User: The target is an Rrf2 family transcriptional regulator from Exiguobacterium sp.

Target sequence: MRITQYTDYGLRTLIYLGAHPNDIVPMPQIAEHYAISPNHLMKVTQQLTKLGYVESVRGRNGGLRLTRAPKEINI

Starting nanobody, numbered sequentially: DVQLVESGGGLVQAGGSLRLSCAASGFTAKDFIEYWGRQAPGKGREWVSGISTVEDETAYASSVKGRFTISRDNAKNTLYLQMNNLKPEDTALYYCVKLVFIPDEDSDDFAIFDYWGQGTQVTVSS

Computed backbone of the complex, before any changes:
């Protein structure tokens, strides 16, 4: 059940970021949109970043986005 | 022996339509995202549209929203991109990608395997 839940969150996160491929999306915005606990979303986004599908931008206007370089989205 | 094969590209006049197909074989996974990307000459890859197995949720890049429609035929394991009102800026090699999510039974982690087609060329003349 937890395993299926994190897969679901991963799918939702990537689809949401896909709708905003040139935007930096604050993590709370994703959590609110899908009603995902902040702790679960943090774990999911850390894994997506580790795998190279998402990048985290730090700072005042920070957040998440899909990797923009072709190599970063691929393999 | 996982394969993705795109088809349906070609030369079309501006304002025209094309329907791209991506036939998948060798897949048995249930949790995945499929998406279309494109690469124009001299440009990087651009994400275009995606669909996930979570309630068949779809997403579109702003540049194509309202003109392109992504869909999937689960019985045929085939992904589609209906492209209407095509513009010269849509000229690119269009490729499909499948991201398969594999949960780790012993942790909260998961793996993703990505599979890529070779692409189909779309050329829109003015």
């Amino acid at each position: 059940m937890r395993i299926t839940q994190y897969t679901d969150y991963g799918l939702r996160t990537l689809i949401y970021l896909g709708a905003h491929p040139n935007d930096i999306v604050p993590m709370p915005q994703i959590a609110e949109h899908y009603a995902i606990s902040p702790n679960h979303l943090m774990k999911v986004t850390q894994q997506l970043t580790k795998l190279g599908y998402v990048e985290s931008v730090r700072g005042r206007n920070g957040g998440l986005r899909l990797t923009r370089a072709p190599k970063e989205i691929n393999i | 022996d996982v394969q993705l094969v795109e088809s349906g590209g070609g030369l079309v006049q501006a304002g025209g339509s094309l329907r791209l197909s991506c036939a998948a074989s060798g897949f048995t996974a249930k949790d995945f995202i499929e998406y279309w990307g494109r690469q124009a000459p001299g440009k990087g890859r651009e994400w275009v549209s995606g669909i996930s197995t979570v309630e068949d949720e779809t997403a579109y890049a702003s540049s194509v929203k309202g003109r392109f429609t992504i869909s999937r035929d689960n019985a045929k394991n085939t992904l589609y991109l209906q492209m209407n009102n095509l513009k010269p800026e849509d000229t690119a090699l269009y490729y499909c990608v499948k991201l398969v999510f594999i949960p780790d039974e012993d942790s909260d982690d998961f793996a993703i395997f990505d599979y890529w087609g070779q692409g189909t060329q779309v050329t829109v003349s003015s």

Expert: Every structure and outcome here is a model's prediction, not a laboratory measurement.

User: Take the starting nanobody as the baseline and make Y35K, L99I and I112W. Tyr35 has no steady contact, while CDR3's Leu99 touches target Tyr53 and Ile112 touches target Leu51 and Tyr53. True or false: predicted binding weakens.

Expert: True, greatly. The mutant has no reliable pose. Tryptophan may crowd the Leu51 and Tyr53 patch, though any of the replacements could be responsible.

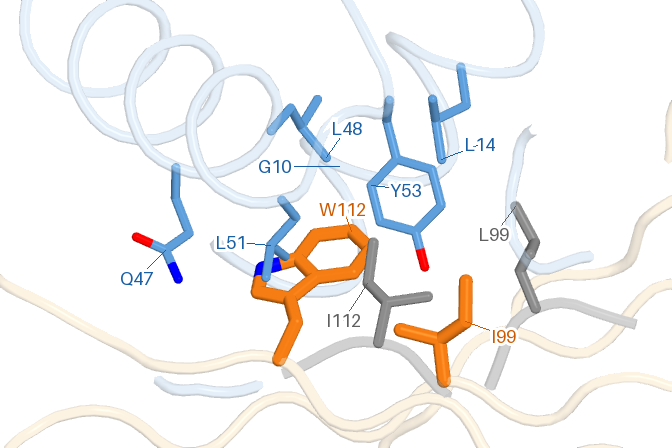
I112W and L99I near target Leu51 and Tyr53, with old side chains gray, new ones orange and target residues blue. Each close-up shows one of several predicted models, with close polar atoms joined by dashes; the text goes by what most predictions agree on, which may be fewer bonds.

User: Will I51L, D108S and F110M strengthen predicted binding? Ile51 grazes target Ile15. Asp108 touches target Tyr6 and salt-bridges Lys43. Phe110 lies against target Tyr6, Val44, Gln47 and Leu48, with a backbone hydrogen bond to Gln47.

Expert: No, predicted binding is far weaker, with no dependable placement. Flexible methionine may fill that site less well than a flat ring, and the salt bridge is also forfeited.

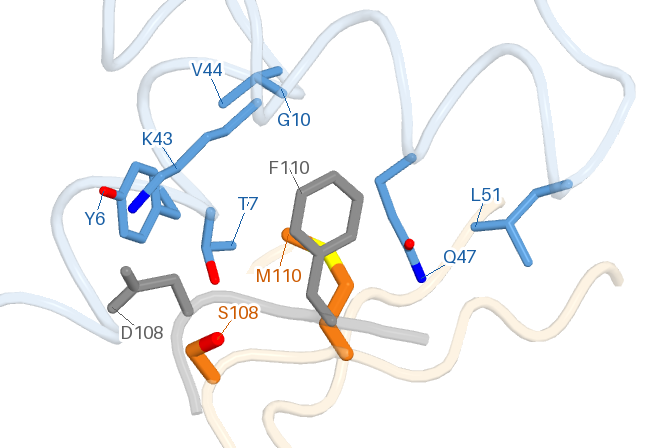
F110M and D108S overlaid on the baseline pose, near target Tyr6, Lys43 and Gln47.

User: Sort F32M, Y35F and A59T: stronger, weaker or unchanged? CDR1's Phe32 brushes target Leu11, Tyr35 makes no lasting contact, and CDR2's Ala59 touches target Ile15 and Ala19.

Expert: Predicted binding is about unchanged, so the baseline stays. The pose shifts: Met32 grazes target Thr7, Phe35 meets Tyr53, and Thr59 keeps only Ile15. Binder Trp116 also reaches target Ile73. Gains and losses may cancel.

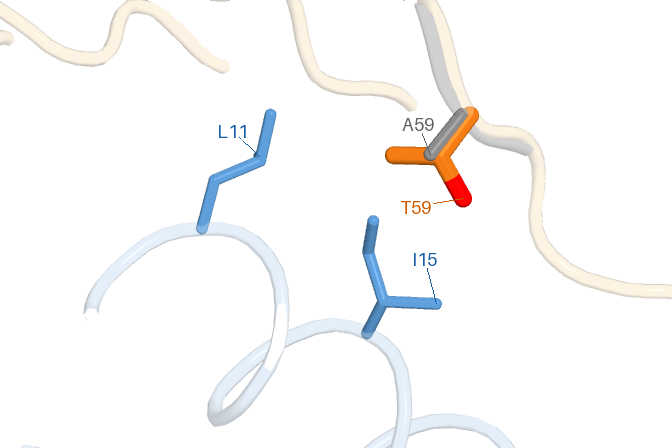
A59T near target Leu11 and Ile15, with the old binder overlaid on the new pose.

User: Next are F32N and I33P. Phe32 skims target Leu11, and Ile33 rests on Leu11 and Leu14. True or false: modelled binding falls.

Expert: True, it falls, and the pose is uncertain. Proline may distort CDR1 and loosen its hold on those leucines, but its effect is not separated from Asn32's.

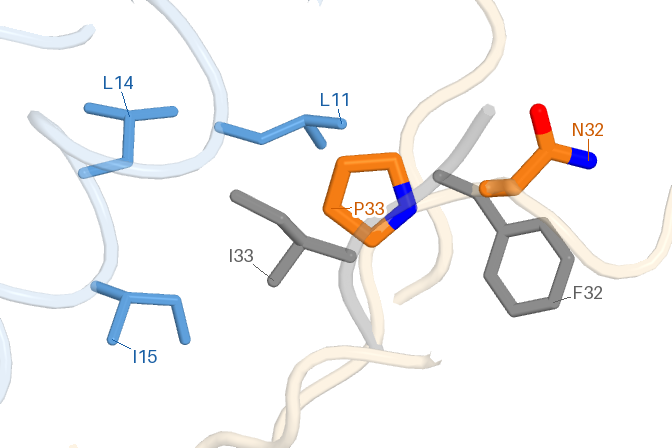
I33P and F32N overlaid on the baseline pose, near target Leu11, Leu14 and Ile15.

User: Will I33N, D108A and I112L improve the modelled hold? Ile33 covers target Leu11 and Leu14, Asp108 meets Tyr6 and Lys43, and Ile112 meets Leu51 and Tyr53.

Expert: No, it is modelled as much weaker, without a credible pose. Polar asparagine plausibly suits the leucines poorly, though two other contacts change with it.

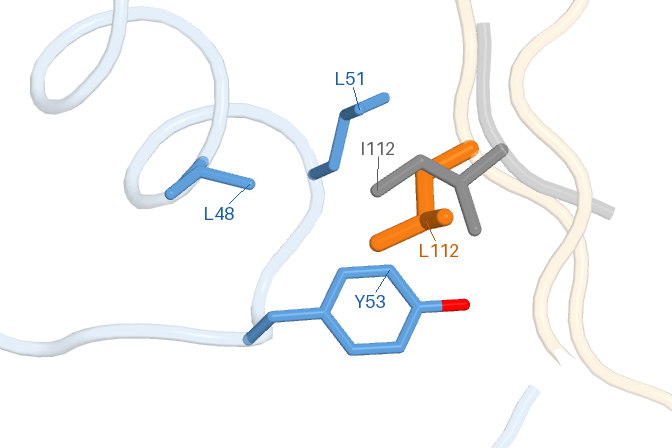
I112L overlaid on the baseline pose, near target Leu48, Leu51 and Tyr53.

User: Where do V54D and F110H belong: stronger, weaker or unchanged? CDR2's Val54 touches target Asp8, Leu11 and Arg12, and Phe110 sits between target Tyr6 and Leu48.

Expert: Far weaker, by prediction, with no trustworthy pose. Histidine brings polarity to a largely hydrophobic site, and the new aspartate might repel target Asp8.

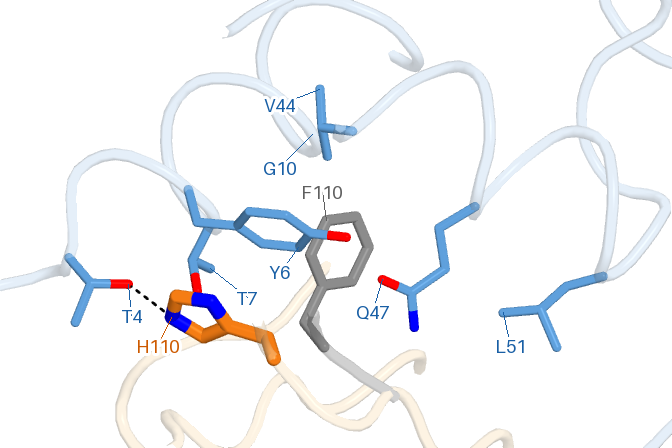
F110H near target Tyr6, Val44 and Gln47.

User: Consider F32L and V54K, where Phe32 grazes target Leu11 and Val54 contacts Asp8, Leu11 and Arg12. True or false: expected binding drops.

Expert: False, it is expected to bind about as well, and the baseline stands. Leu32 brushes target Thr7, while Lys54 holds no steady contact. Binder Asp31 hydrogen-bonds to target Thr4, Tyr35 meets target Leu14, and Arg45 forms a backbone hydrogen bond with target Arg68. These may offset the lost valine contacts.

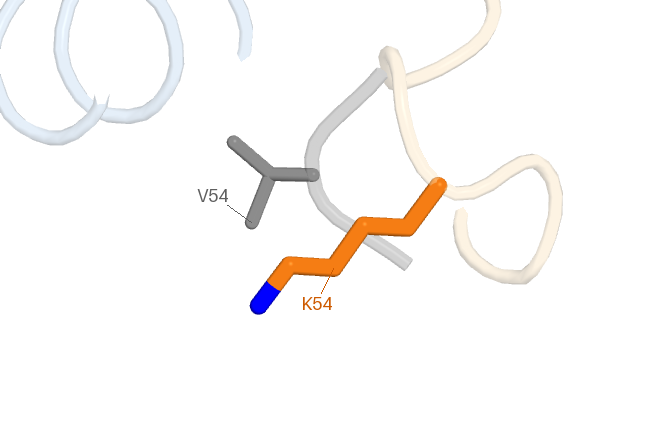
V54K, with the old binder overlaid on the new pose and no target residue close enough to draw.

User: Will I51V and F101D tighten predicted binding? Ile51 just reaches target Ile15, while CDR3's Phe101 covers target Thr7, Gly10, Leu11 and Leu14.

Expert: No, predicted binding drops sharply, and no clear pose emerges. The likelier cause is Asp101, since burying a charge against leucines is costly.

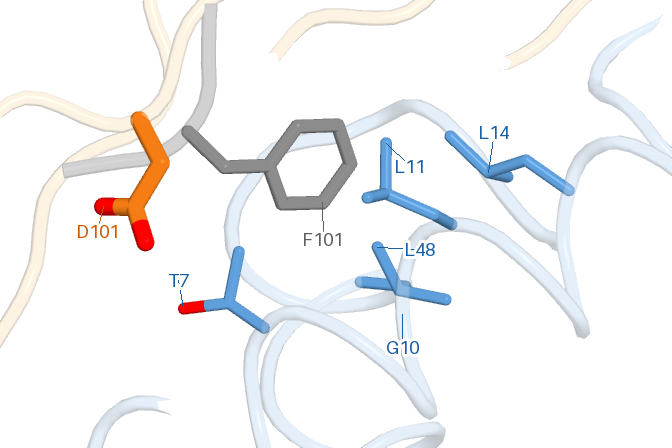
F101D overlaid on the baseline pose, near target Thr7, Gly10, Leu11 and Leu14.

User: Classify I51F and D114W as stronger, weaker or unchanged. Ile51 grazes target Ile15, and Asp114 in CDR3 grazes target Tyr53.

Expert: Much weaker in the prediction, with no settled pose. Such faint original contacts don't explain it, though added bulk might disturb the loops.

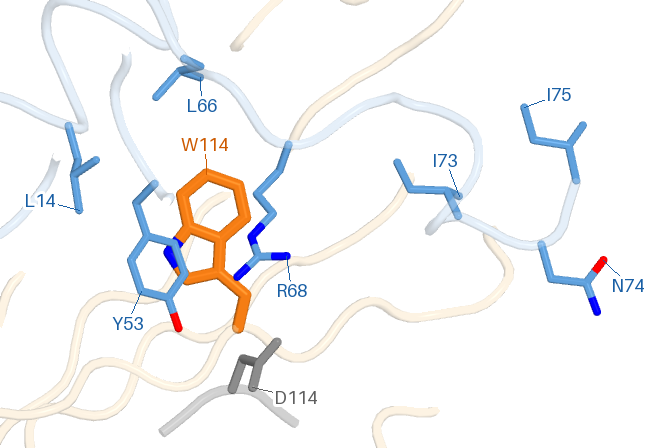
D114W near target Tyr53, Leu66 and Arg68.

User: Now CDR1 takes D31Y and F32Y. Asp31 touches target Thr7, and Phe32 skims Leu11. True or false: computed binding declines.

Expert: False, it is computed to bind better, and this mutant becomes the baseline. Tyr31 hydrogen-bonds to the backbone of target Met1 and Ile3 and lies against Arg2 and Ile3. Tyr32 still only skims Leu11. Binder Pro103 gains target Met1 and Thr7, while Phe110 trades target Val44 for Thr7. Tyrosine's longer reach at 31 may help, though neither replacement is tested alone.

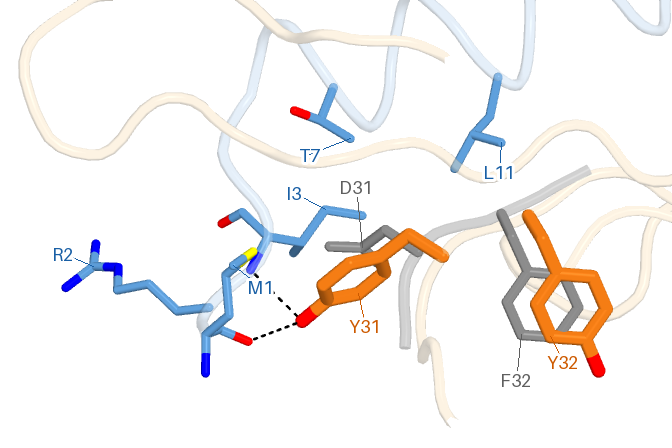
D31Y and F32Y near target Met1, Arg2, Ile3, Thr7 and Leu11.

User: Will I33L, S52A and I102W raise predicted affinity over this baseline? Ile33 contacts target Leu11 and Leu14, Ser52 brushes Ile15, and Ile102 touches Met1.

Expert: No, predicted affinity is lower. Leu33 keeps target Leu14 but exchanges Leu11 for Ile15, and Ala52 still brushes Ile15. Trp102 finds no steady partner, and binder Trp116 loses target Glu72. The lost packing may account for the decline.

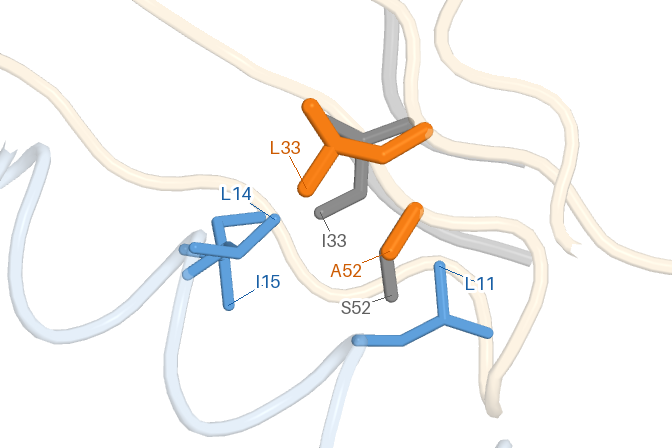
I33L and S52A near target Leu11, Leu14 and Ile15.

User: Sort T53K, P103V and F110W: stronger, weaker or unchanged? Thr53 grazes target Leu11, and Pro103 touches Met1 and Thr7. Phe110 now contacts target Tyr6, Thr7, Gly10, Gln47, Leu48 and Leu51.

Expert: Predicted to be far weaker, with no reliable placement. Tryptophan may be too large for the phenylalanine's site, and losing proline could loosen CDR3.

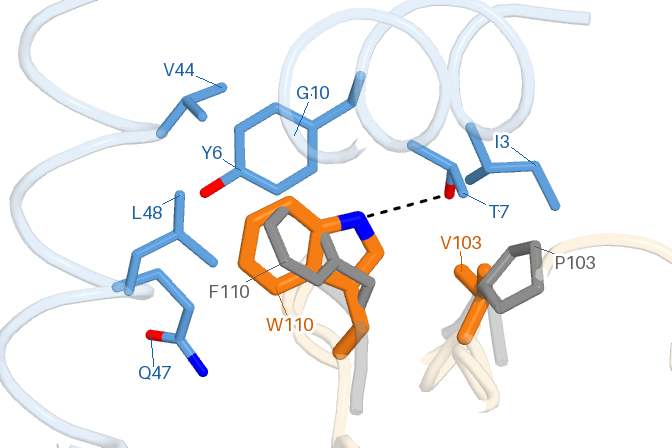
F110W and P103V near target Ile3, Tyr6, Thr7 and Gln47.

User: Try I33R and G50D. Ile33 sits on target Leu11 and Leu14, and CDR2's Gly50 skims Ile15. True or false: modelled binding suffers.

Expert: True, severely, and the pose is unresolved. Both replacements put charge beside a hydrophobic helix face, which probably disfavors burying it.

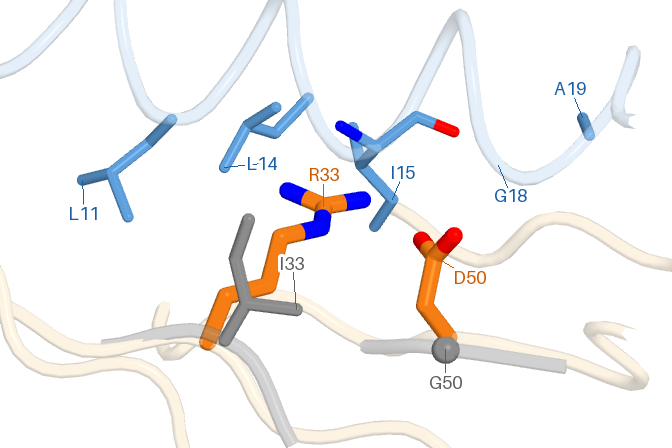
I33R and G50D overlaid on the baseline pose, near target Leu11, Leu14 and Ile15.

User: Will D108W and I112F give stronger expected binding? Asp108 touches target Tyr6, and Ile112 touches Leu51 and Tyr53.

Expert: No, expected binding is much weaker, with no convincing pose. Either ring could crowd CDR3 against the target. For position 112, that would fit the earlier tryptophan mutant, though not the leucine one, which adds no bulk.

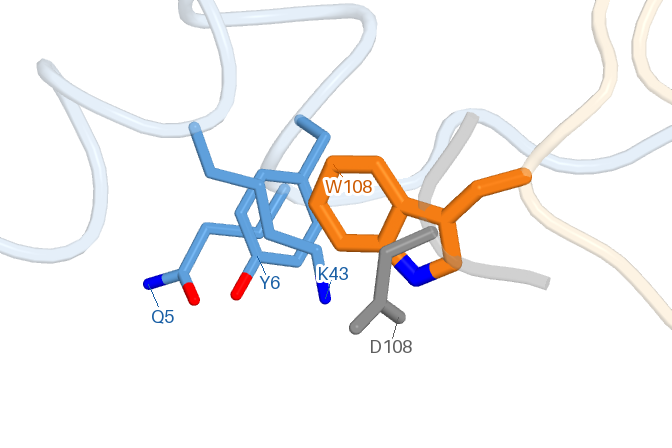
D108W overlaid on the baseline pose, near target Gln5, Tyr6 and Lys43.

User: Which bin fits P103F, D108S and F110E: stronger, weaker or unchanged? Pro103 meets target Met1 and Thr7, Asp108 meets Tyr6, and Phe110 spans target residues from Tyr6 to Leu51.

Expert: Far weaker, as modelled. Phe103 and Ser108 lack steady contacts, and Glu110 retains only target Tyr6. Binder Phe101 gains target Leu48 and Asp114 hydrogen-bonds to target Tyr53, while Trp116 loses target Glu72. Those gains apparently cannot replace the lost CDR3 packing.

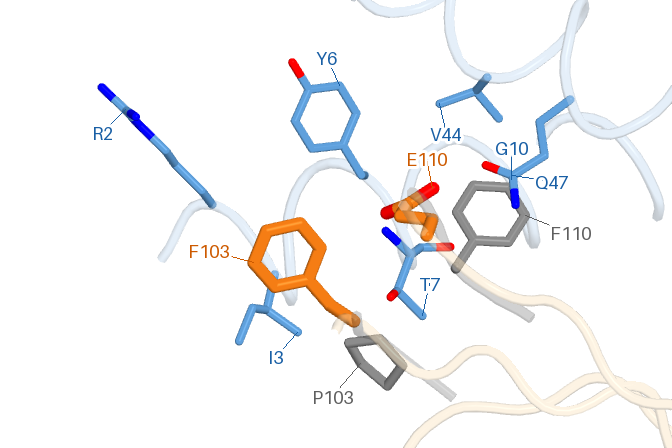
F110E and P103F near target Ile3, Tyr6, Thr7 and Gln47.

User: Take G50F and F110S. Gly50 grazes target Ile15, and Phe110 occupies the site between target Tyr6 and Leu48. True or false: predicted binding worsens.

Expert: True, by a wide margin, and no firm pose remains. Serine probably leaves that site unfilled, while Phe50 may not fit where glycine did.

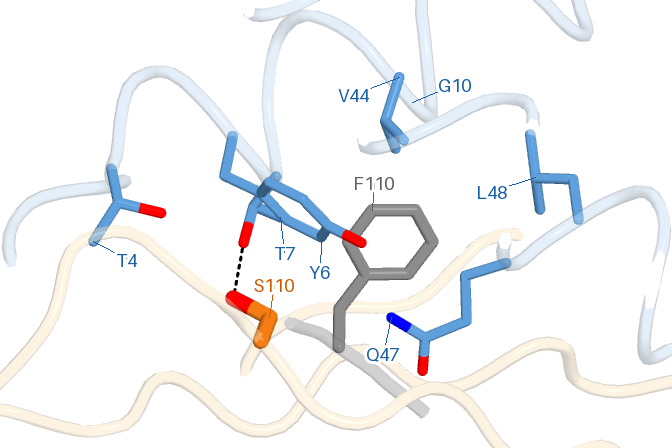
F110S near target Tyr6, Thr7, Gln47 and Leu48.

User: Will S52A, D108G and A111T let the binder engage more strongly in the prediction? Ser52 brushes target Ile15, Asp108 touches Tyr6, and Ala111 brushes Leu51.

Expert: Yes, it is predicted to engage more strongly and becomes the baseline. Ala52 and Thr111 keep the same faint contacts, and Gly108 grazes target Ile3 and Tyr6. Binder Tyr31 leaves target Arg2 and Ile3, losing its hydrogen bond to Ile3, and settles on Thr7 and Leu11. Pro103 gains target Ile3. Glycine might let CDR3 bend more comfortably, but no replacement can be credited alone.

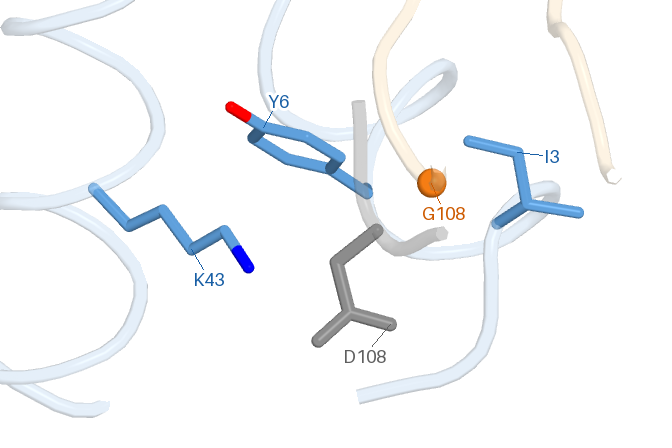
D108G near target Ile3, Tyr6 and Lys43.

User: Which design is best overall, and what does this target want?

Expert: That latest baseline, carrying D31Y, F32Y, S52A, D108G and A111T. It is predicted to bind far better than the start, with moderate confidence in its interface.

Final sequence: DVQLVESGGGLVQAGGSLRLSCAASGFTAKYYIEYWGRQAPGKGREWVSGIATVEDETAYASSVKGRFTISRDNAKNTLYLQMNNLKPEDTALYYCVKLVFIPDEDSGDFTIFDYWGQGTQVTVSS

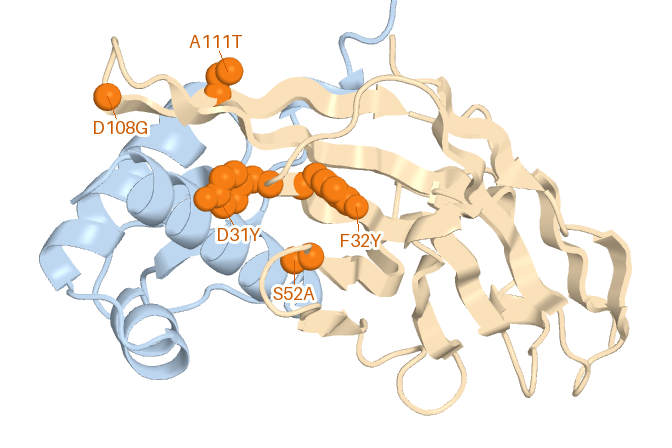
The final complex, with the target pale blue, the binder pale orange and side chains differing from the start as orange spheres.

The predictions favor hydrophobic cover for target Leu11, Leu14 and Ile15, supplied by binder Ile33, Phe101 and Tyr31, with Trp47 and Ala59 extending it to target Ala19. They favor phenylalanine at 110, between target Tyr6 and Leu48, and aliphatic Leu99 and Ile112 against target Tyr53. Binder Pro103 covers target Ile3 and Thr7. At the rim, binder Glu55 and Glu57 salt-bridge target Arg12, while Glu57 and Asp109 hydrogen-bond to target Tyr34 and Tyr6, respectively.

Binder positions 32 and 54 appear more tolerant, and 108 accepts glycine. Every mutant altering 33, 101, 110 or 112 fares worse, though always alongside other replacements. The predictions therefore favor keeping those side chains, and avoiding charge on the hydrophobic face or extra bulk at 50, 110 and 112.